Student: The target is a STY4528 family pathogenicity island replication protein from Pasteurellaceae, possibly just one domain of it.

Its sequence: MNKQIINIQTEVARKKLIEKVEQKNELEKNLFQGLLYVGNRHETVPLRLLTDQYLTPRAKTAWQLIKLNAYQFQGSVFPSYEELSLWLSDRAFQGKTVSRKVVSQTLLILRLTRWLTLCETVRNAHGQVLGNVYIMNDEPLSLTDAIQLNSDYLRIVEKAALHKDPLVRDIASAIITRILEHKDQLWHFISHIGVIKERYKHHKDSVVIEKNSY

The starting 68-residue minibinder: GPYVLVDLDDPEAAIEAVARFVRRVAESEGGSPDSPVRLVEKLAIYYARRDPDAADRLRAILRELRSS

A model of the two together, with the target as the first chain:
């Protein structure tokens, strides 16, 4: 299916992305030295990422490298598990990797905290994956936006609260507590999930409500 | 590659990534437009109050997808 509007929007977006990259590269060429070949770029880091208490240091690093990798390869590529396993290793300089479990848990933490969203998985007629569409944002998505972009989000959080790894369980439990603090916006979503229902009852009895900025 | 990243804080990058993905699915054999339609719908909703121009561009893509 080739559509004229889709083709036009593709070319407009591509041209504007090229112009944006060229402008940024020119401004940064003379200021920075980096590990990246493309003009020794200096990328800013969202302040909320650095201060997010629900992210491990490894998860913060993963987010930044995923973002940087996308721009290095023209804005559309999520890295492979193999690439991430090397990038997140303490001994990457020796070619040593972290396990797939460490990569998977790191990505799960990013998804639970709403810094990353698996929005769609597309398969061909043979069941083979044509593409996974990941979404990222320079701040955590609101709970409403996260659910709207991925209707499975609450199920993922519920499953993570039963995870074998205590860190994942504790992060998921803290997120459930935050969800219950915003019940008026999300009541119809949370009323069908047993773990969240149980925590809502307990949380109502003891909570002091604190606002987080988004 | 089969792994696509959409950067929501760069609407031009987001639209380019979406349009490229839509074209790739349209070029694949036996592909259904359902996932591209859902993706474009979700992003148009996200941008509706944040970047109305980006939302309008995504809605134009959506109309074309639905008319085929």
């Amino acid at each position: 299916m080739n559509k004229q509007i889709i083709n036009i929007q593709t070319e407009v977006a591509r041209k504007k992305l090229i112009e944006k990259v060229e402008q940024k590269n020119e401004l940064e060429k003379n200021l920075f030295q980096g590990l990246l070949y493309v003009g020794n770029r200096h990328e800013t880091v969202p302040l909320r990422l650095l201060t997010d208490q629900y992210l491990t240091p490894r998860a913060k690093t993963a987010w930044q490298l995923i973002k940087l990798n996308a721009y290095q390869f023209q804005g559309s590529v999520f890295p492979s598990y193999e690439e991430l396993s090397l990038w997140l290793s303490d001994r990457a300089f020796q070619g040593k990797t972290v396990s797939r479990k460490v990569v998977s848990q790191t990505l799960l933490i990013l998804r639970l905290t709403r810094w990353l969203t698996l929005c769609e998985t597309v398969r061909n007629a043979h069941g083979q994956v044509l593409g996974n569409v990941y979404i990222m944002n320079d701040e955590p998505l609101s709970l409403t936006d996260a659910i709207q972009l991925n209707s499975d989000y609450l199920r993922i959080v519920e499953k993570a609260a039963l995870h074998k790894d205590p860190l994942v369980r504790d992060i998921a439990s803290a997120i459930i507590t935050r969800i219950l603090e915003h019940k008026d916006q999300l009541w119809h979503f949370i009323s069908h999930i047993g773990v969240i229902k149980e925590r809502y009852k307990h949380h109502k009895d003891s909570v002091v409500i604190e606002k987080n900025s988004y | 590659g089969p792994y696509v990243l959409v950067d929501l804080d760069d609407p031009e990058a987001a639209i380019e990534a979406v349009a490229r993905f839509v074209r790739r699915v349209a070029e694949s054999e036996g592909g259904s437009p359902d996932s591209p339609v859902r993706l474009v719908e979700k992003l148009a909703i996200y941008y509706a109050r944040r970047d109305p121009d980006a939302a309008d561009r995504l809605r134009a893509i959506l109309r074309e997808l639905r008319s085929s």

Where does the binder sit?

Tutor: Its strand pairs with the target's strand at N132 to M136, while its helices meet the target's N-terminal helix and the surface around E120 and D145. Every structure and outcome here is computed rather than measured.

Student: Mutations are on the binder, and their contact partners on the target. What does L5→V + R57→V do? L5, in the strand, packs against F78, Y134 and M136; R57, in the third helix, hydrogen-bonds to Q9.

Tutor: This variant is predicted to bind much more weakly. The pose shifts, V5 touches A70, F78 and M136, and V57 has no steady partner. Losing the Q9 bond may matter, but neither mutation is isolated.

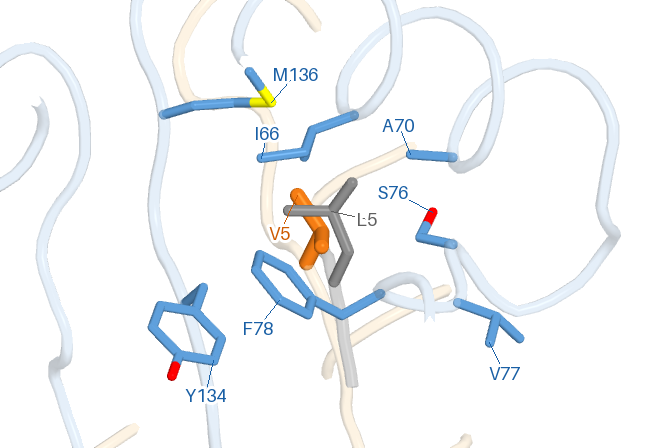
L5→V near target A70, F78 and M136, with the old side chain gray, the new orange and target residues blue. Here and below, any dashes link polar atoms that lie close in one sampled model; the description keeps to bonds found in a majority of the models.

Student: And V4→A + E64→V? V4 pairs with N132 and Y134 and touches V133; E64 hydrogen-bonds to the target's N-terminal backbone.

Tutor: Predicted binding is about unchanged, so the baseline stays. A4 keeps those contacts, while V64 merely touches target N2, suggesting E64's hydrogen bonds are dispensable.

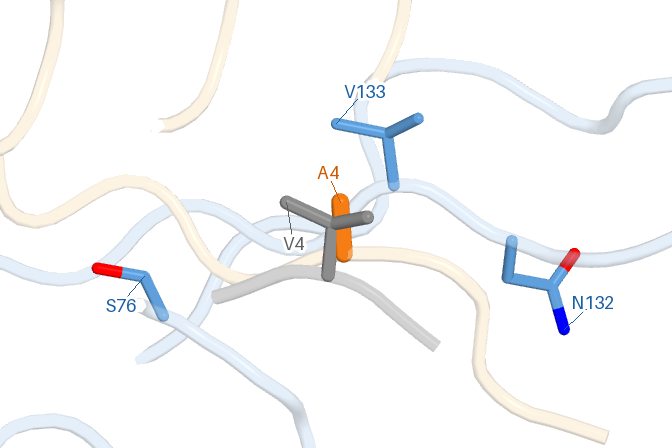
V4→A beside target S76, N132 and V133.

Student: What about A13→Y + S67→H? A13, in the first helix, has no steady partner; S67 grazes target K3.

Tutor: The prediction hardly moves. Y13 reaches A70 and Y71, and H67 finds no lasting contact. Extra contact need not bring a gain.

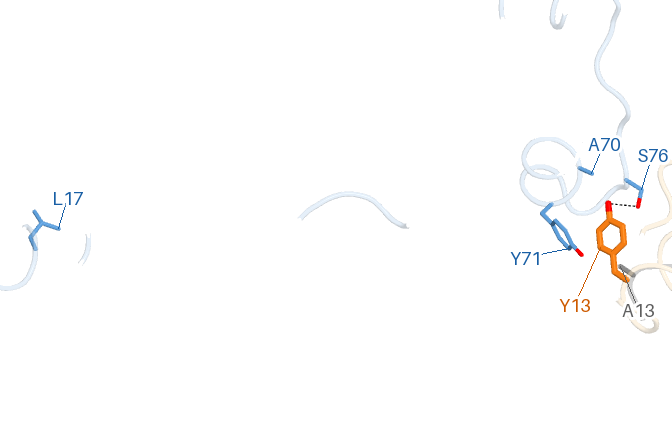
A13→Y with target L17, A70 and Y71.

Student: P2→V + L43→F? P2 makes a backbone bond to N132; L43, in the second helix, brushes I135 and L149.

Tutor: That pair is predicted to bind more weakly. V2 keeps the bond and F43 packs against both neighbours, but binder V4 and V6 lose their packing. The larger ring may crowd the strand.

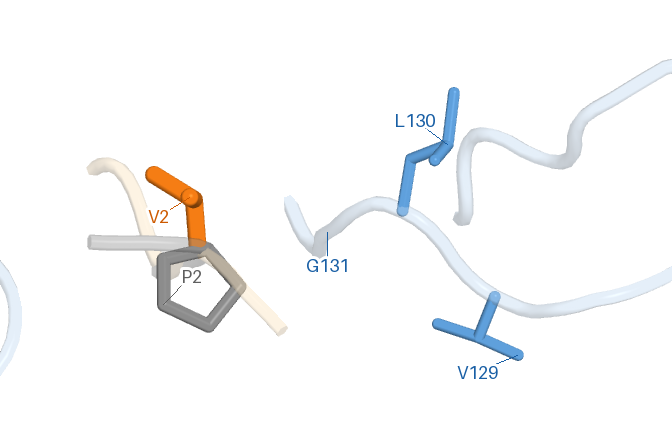
P2→V near target V129, L130 and G131.

Student: How about Y3→H + L5→V + E29→P? Y3 lies against F78 and N132, L5 against F78, Y134 and M136, and loop residue E29 skims N124.

Tutor: The variant is predicted to bind more tightly and becomes the baseline. H3 adds a hydrogen bond to N132's backbone, a plausible contributor; V5 adds A70, and P29 has no steady partner. Valine is evidently tolerated here, casting suspicion on R57→V earlier.

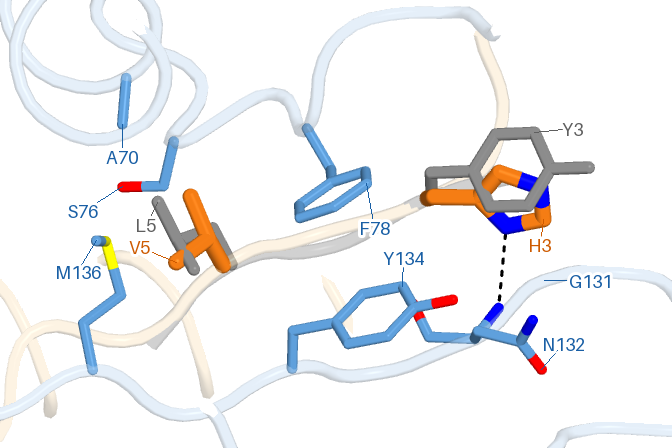
L5→V and Y3→H among target A70, F78, N132 and Y134.

Student: L8→Y + D9→E + A17→N? Just past the strand, L8 touches I135 and D9 sits against the like-charged D138. A17 grazes S76.

Tutor: Together they are predicted to bind more weakly. Y8 moves toward W63, E9 forms a salt bridge with K67, and N17 remains marginal. The pose shifts and binder H3 loses its bonds to F78 and N132, perhaps to accommodate the bulkier loop.

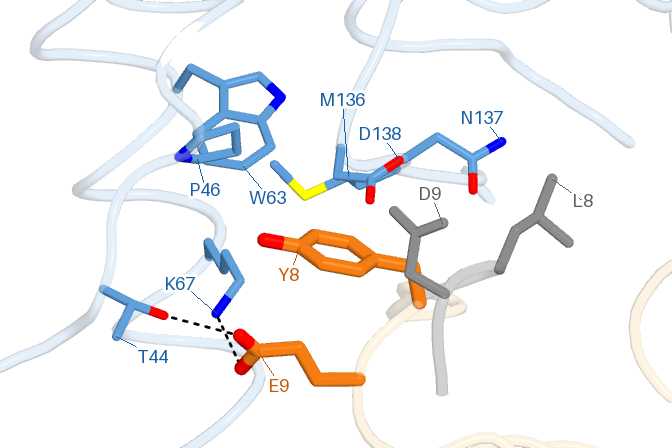
L8→Y and D9→E near target W63, K67 and D138.

Student: And L8→M + D9→S, at those same positions beside I135 and D138?

Tutor: This variant is predicted to bind more tightly and is carried forward. M8 keeps leucine's contacts, and S9 gains a backbone bond to N137. Removing a negative charge beside D138 probably helps.

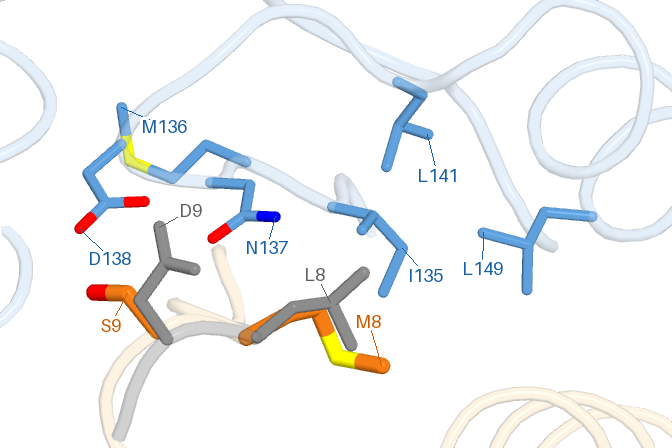
L8→M and D9→S beside target I135, N137 and D138.

Student: V5→F + D7→E + I45→L? V5 nestles among I66, A70, F78, Y134 and M136, D7 hydrogen-bonds to Y71, and I45 touches Q148.

Tutor: They are predicted to bind far more weakly. F5 loses F78 and Y134, E7 and L45 barely reach the target, and the pose shifts. Phenylalanine may be too large for that hydrophobic pocket.

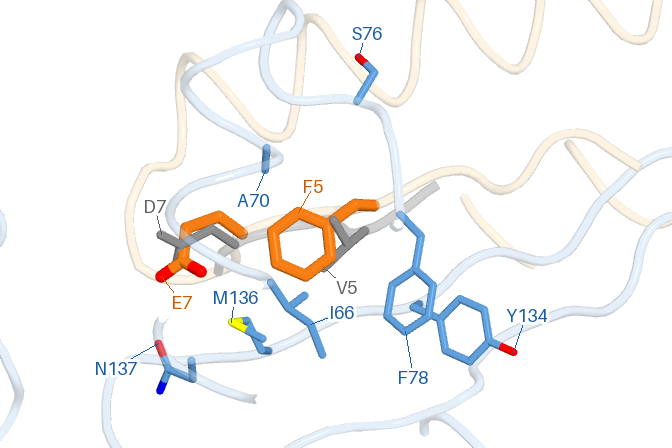
V5→F and D7→E near target I66, A70, F78 and M136.

Student: D10→N + F21→V + K42→F? D10 brushes Y71, F21 covers V122 and V133, and K42 forms a salt bridge with E120 and hydrogen-bonds to the backbones of C119 and L149.

Tutor: The combination is predicted to bind more weakly. N10 touches Y71, V21 loses V122, and F42 rests on D145 and L149. A ring cannot replace lysine's polar bonds, which likely contributes.

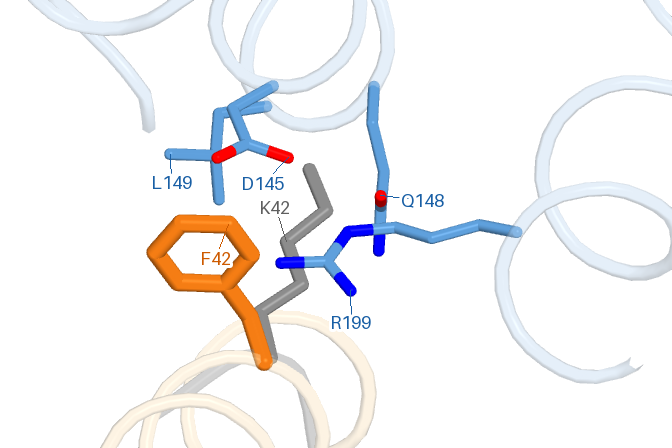
K42→F near target D145, Q148 and L149, with the old binder laid onto the new pose.

Student: D7→N + L39→A? D7 bonds to Y71; L39, in the second helix, touches E120 and V133.

Tutor: This pair is predicted to bind more tightly, making it the baseline. N7 gives up Y71, A39 keeps both partners, and binder V4 gains packing against S76 and V133. Less charge near D138 or less bulk may let the strand settle.

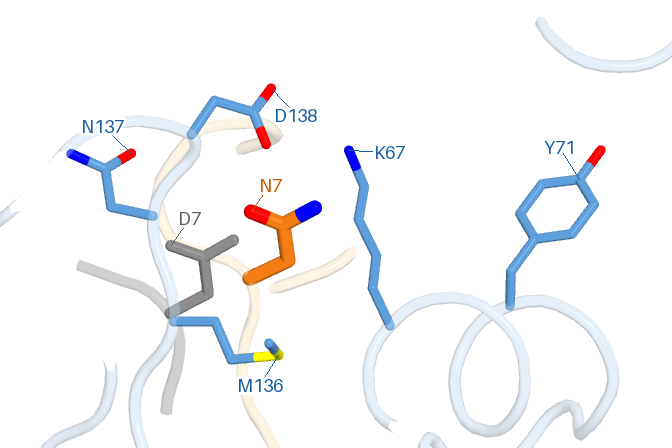
D7→N near target K67, Y71 and D138.

Student: H3→V + Y46→F + R57→L? H3 bonds to the backbones of F78 and N132, Y46 touches D145, and R57 bonds to Q9.

Tutor: The variant is predicted to bind much more weakly. F46 adds hydrophobic contacts and L57 touches K16, but the hydrogen bonds at positions 3 and 57 vanish, as does binder V5's to S76. Grease seems a poor substitute for them.

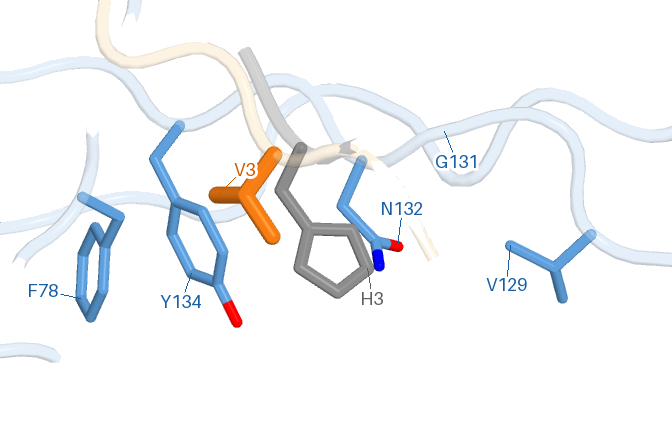
H3→V near target F78, N132 and Y134.

Student: F21→Y + A26→T? In the first helix, F21 contacts V122, G131 and V133, and A26 touches target M1.

Tutor: These are predicted to bind more weakly. Y21 loses G131, while T26 keeps M1. Hydroxyl groups may suit these nonpolar spots poorly, though the contacts explain little.

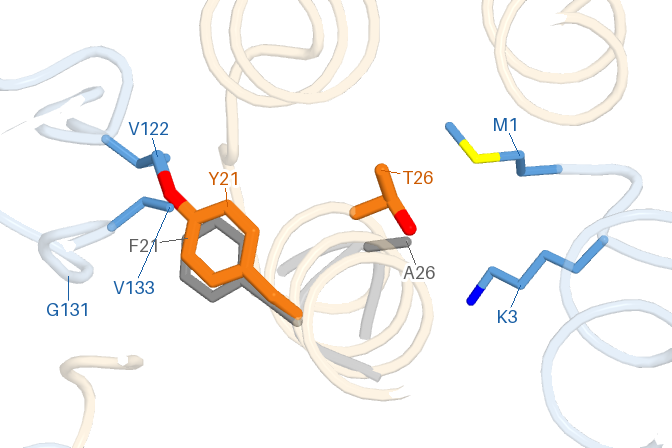
F21→Y and A26→T with target M1, V122 and V133.

Student: D10→T + I15→N? D10 now forms a salt bridge with K20; I15 skims Q9 and target A13.

Tutor: This variant is predicted to bind far more weakly, with no reliable placement and so no contacts to interpret. Asparagine might destabilise the first helix, or the salt bridge may be missed.

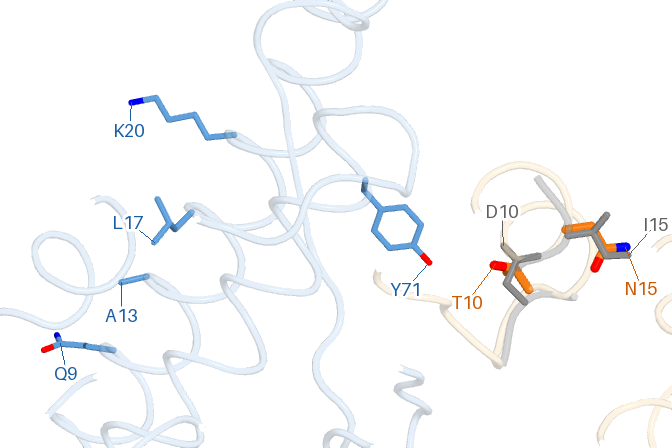
I15→N and D10→T near target Q9, A13 and K20.

Student: V6→S + A26→Q + G30→R? V6 pairs with Y134 and M136 and touches I135, A26 touches M1, and G30 grazes N124 and A125.

Tutor: It too is predicted to bind much more weakly, and its position is uncertain. Serine favors strands less than valine does, but that explanation is a guess.

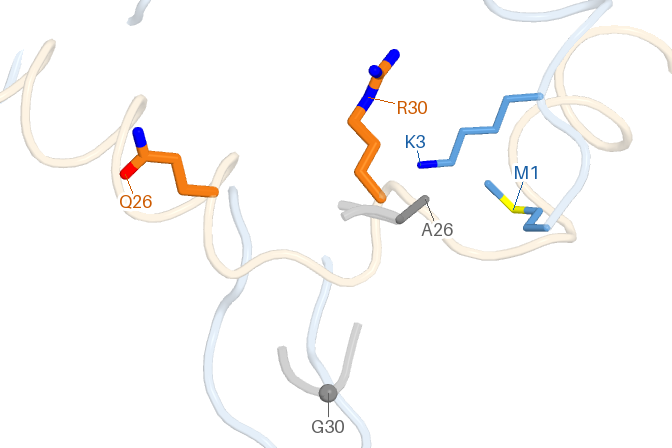
G30→R and A26→Q with target M1 and K3, the variant laid onto the earlier design's pose.

Student: R38→E + R50→Y? These second-helix arginines form salt bridges with E120 and D145, respectively.

Tutor: The pair is predicted to bind far more weakly. E38 puts like charges together at E120, and Y50 hydrogen-bonds to D145, whose salt bridge passes to binder R49. This acidic surface apparently prefers positive partners.

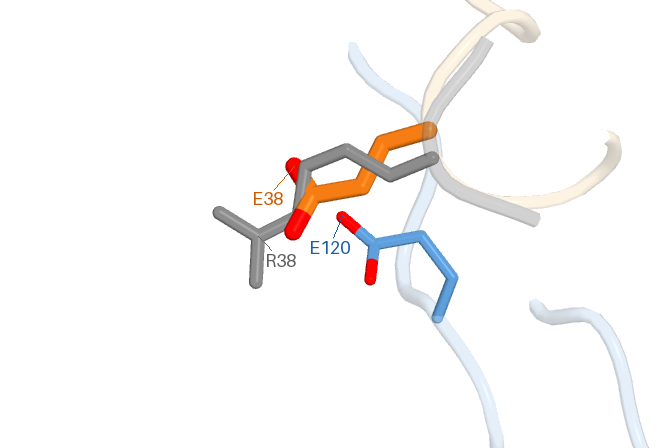
R38→E beside target E120.

Student: P2→I + M8→L + P36→L? P2 brushes L130 and G131, M8 touches I135, and P36 skims V122.

Tutor: This variant is predicted to bind more tightly and takes over as baseline. I2 packs against V77, the restored L8 against I135 and N137, and L36 against V122. The added packing probably helps, though the credit cannot be divided.

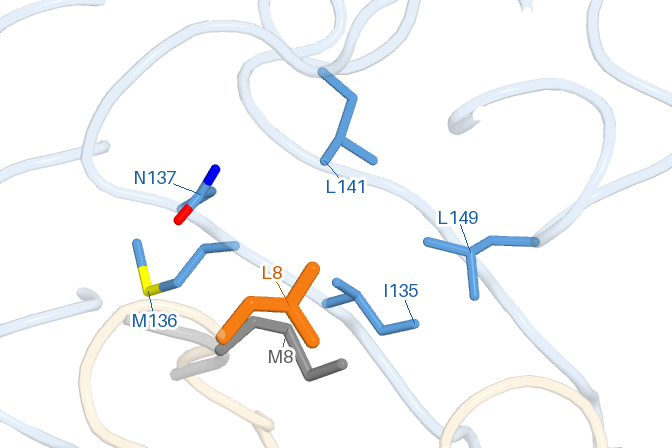
M8→L among target I135, N137 and L141.

Student: H3→F + R38→K + R57→E? H3 bonds to F78 and N132, R38 pairs with E120, and R57 bonds to Q9.

Tutor: They are predicted to bind much more weakly. F3 packs without those hydrogen bonds, K38 touches E120 without a salt bridge, and E57 loses steady contact. Any of these losses could contribute.

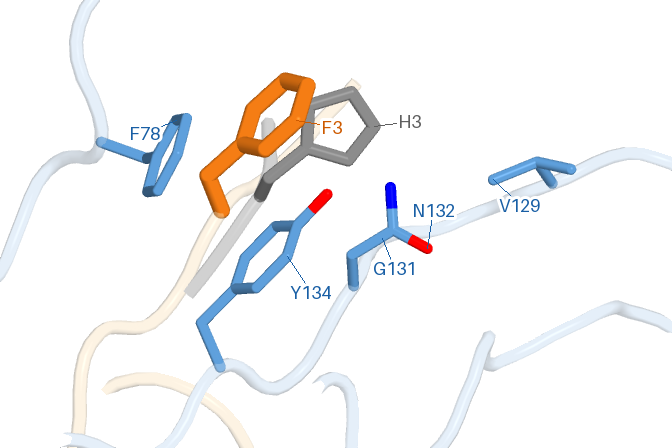
H3→F near target F78, N132 and Y134.

Student: V4→A + V25→L? V4 pairs with N132 and Y134 and touches S76 and V133; V25 touches L130.

Tutor: Predicted binding stays about level, and the baseline stands. A4 retains the pairing and V133, and L25 retains L130. Position 4 seems to work mainly through its backbone.

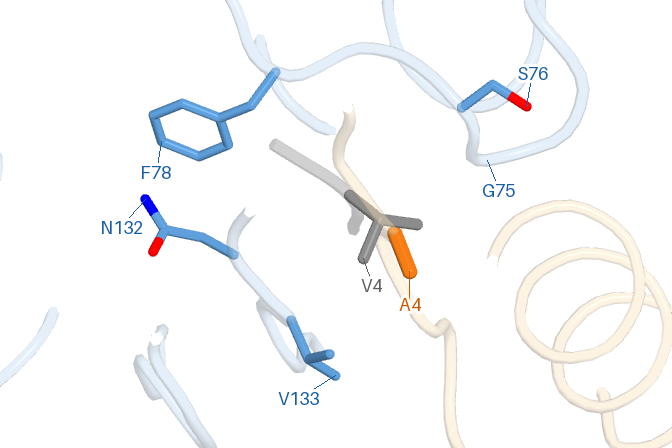
V4→A with target S76, N132 and V133.

Student: Which design is best overall?

Tutor: The baseline carrying P2→I + Y3→H + L5→V + D7→N + D9→S + E29→P + P36→L + L39→A. It is predicted to bind much more tightly than the start, with a confidently modelled interface.

Its sequence: GIHVVVNLSDPEAAIEAVARFVRRVAESPGGSPDSLVRAVEKLAIYYARRDPDAADRLRAILRELRSS

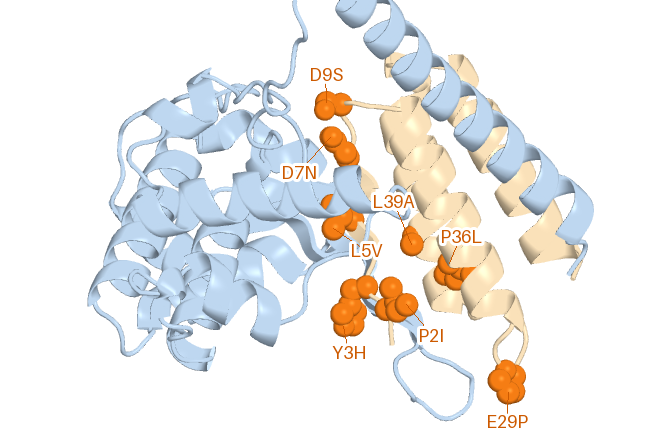
The final complex, target pale blue and binder pale orange, with side chains that differ from the start as orange spheres.

Student: So what does this target want?

Tutor: The predictions favor backbone pairing from binder positions 3 to 8 with target S76, F78 and N132 to M136. They favor histidine at 3, a compact aliphatic residue at 5, leucine or methionine at 8, and neutral residues at 7 and 9 near target D138. Binder F21 and L36 supply hydrophobic cover for target V122. Positive side chains at 38, 42 and 50 match target E120 and D145, and every variant replacing binder R57, the partner of target Q9, is predicted to bind much more weakly.

Since mutations came in groups, these preferences are inferences. They argue against rings at 5 or 8, negative charge facing the acidic patches, and trading polar bonds for hydrophobic bulk.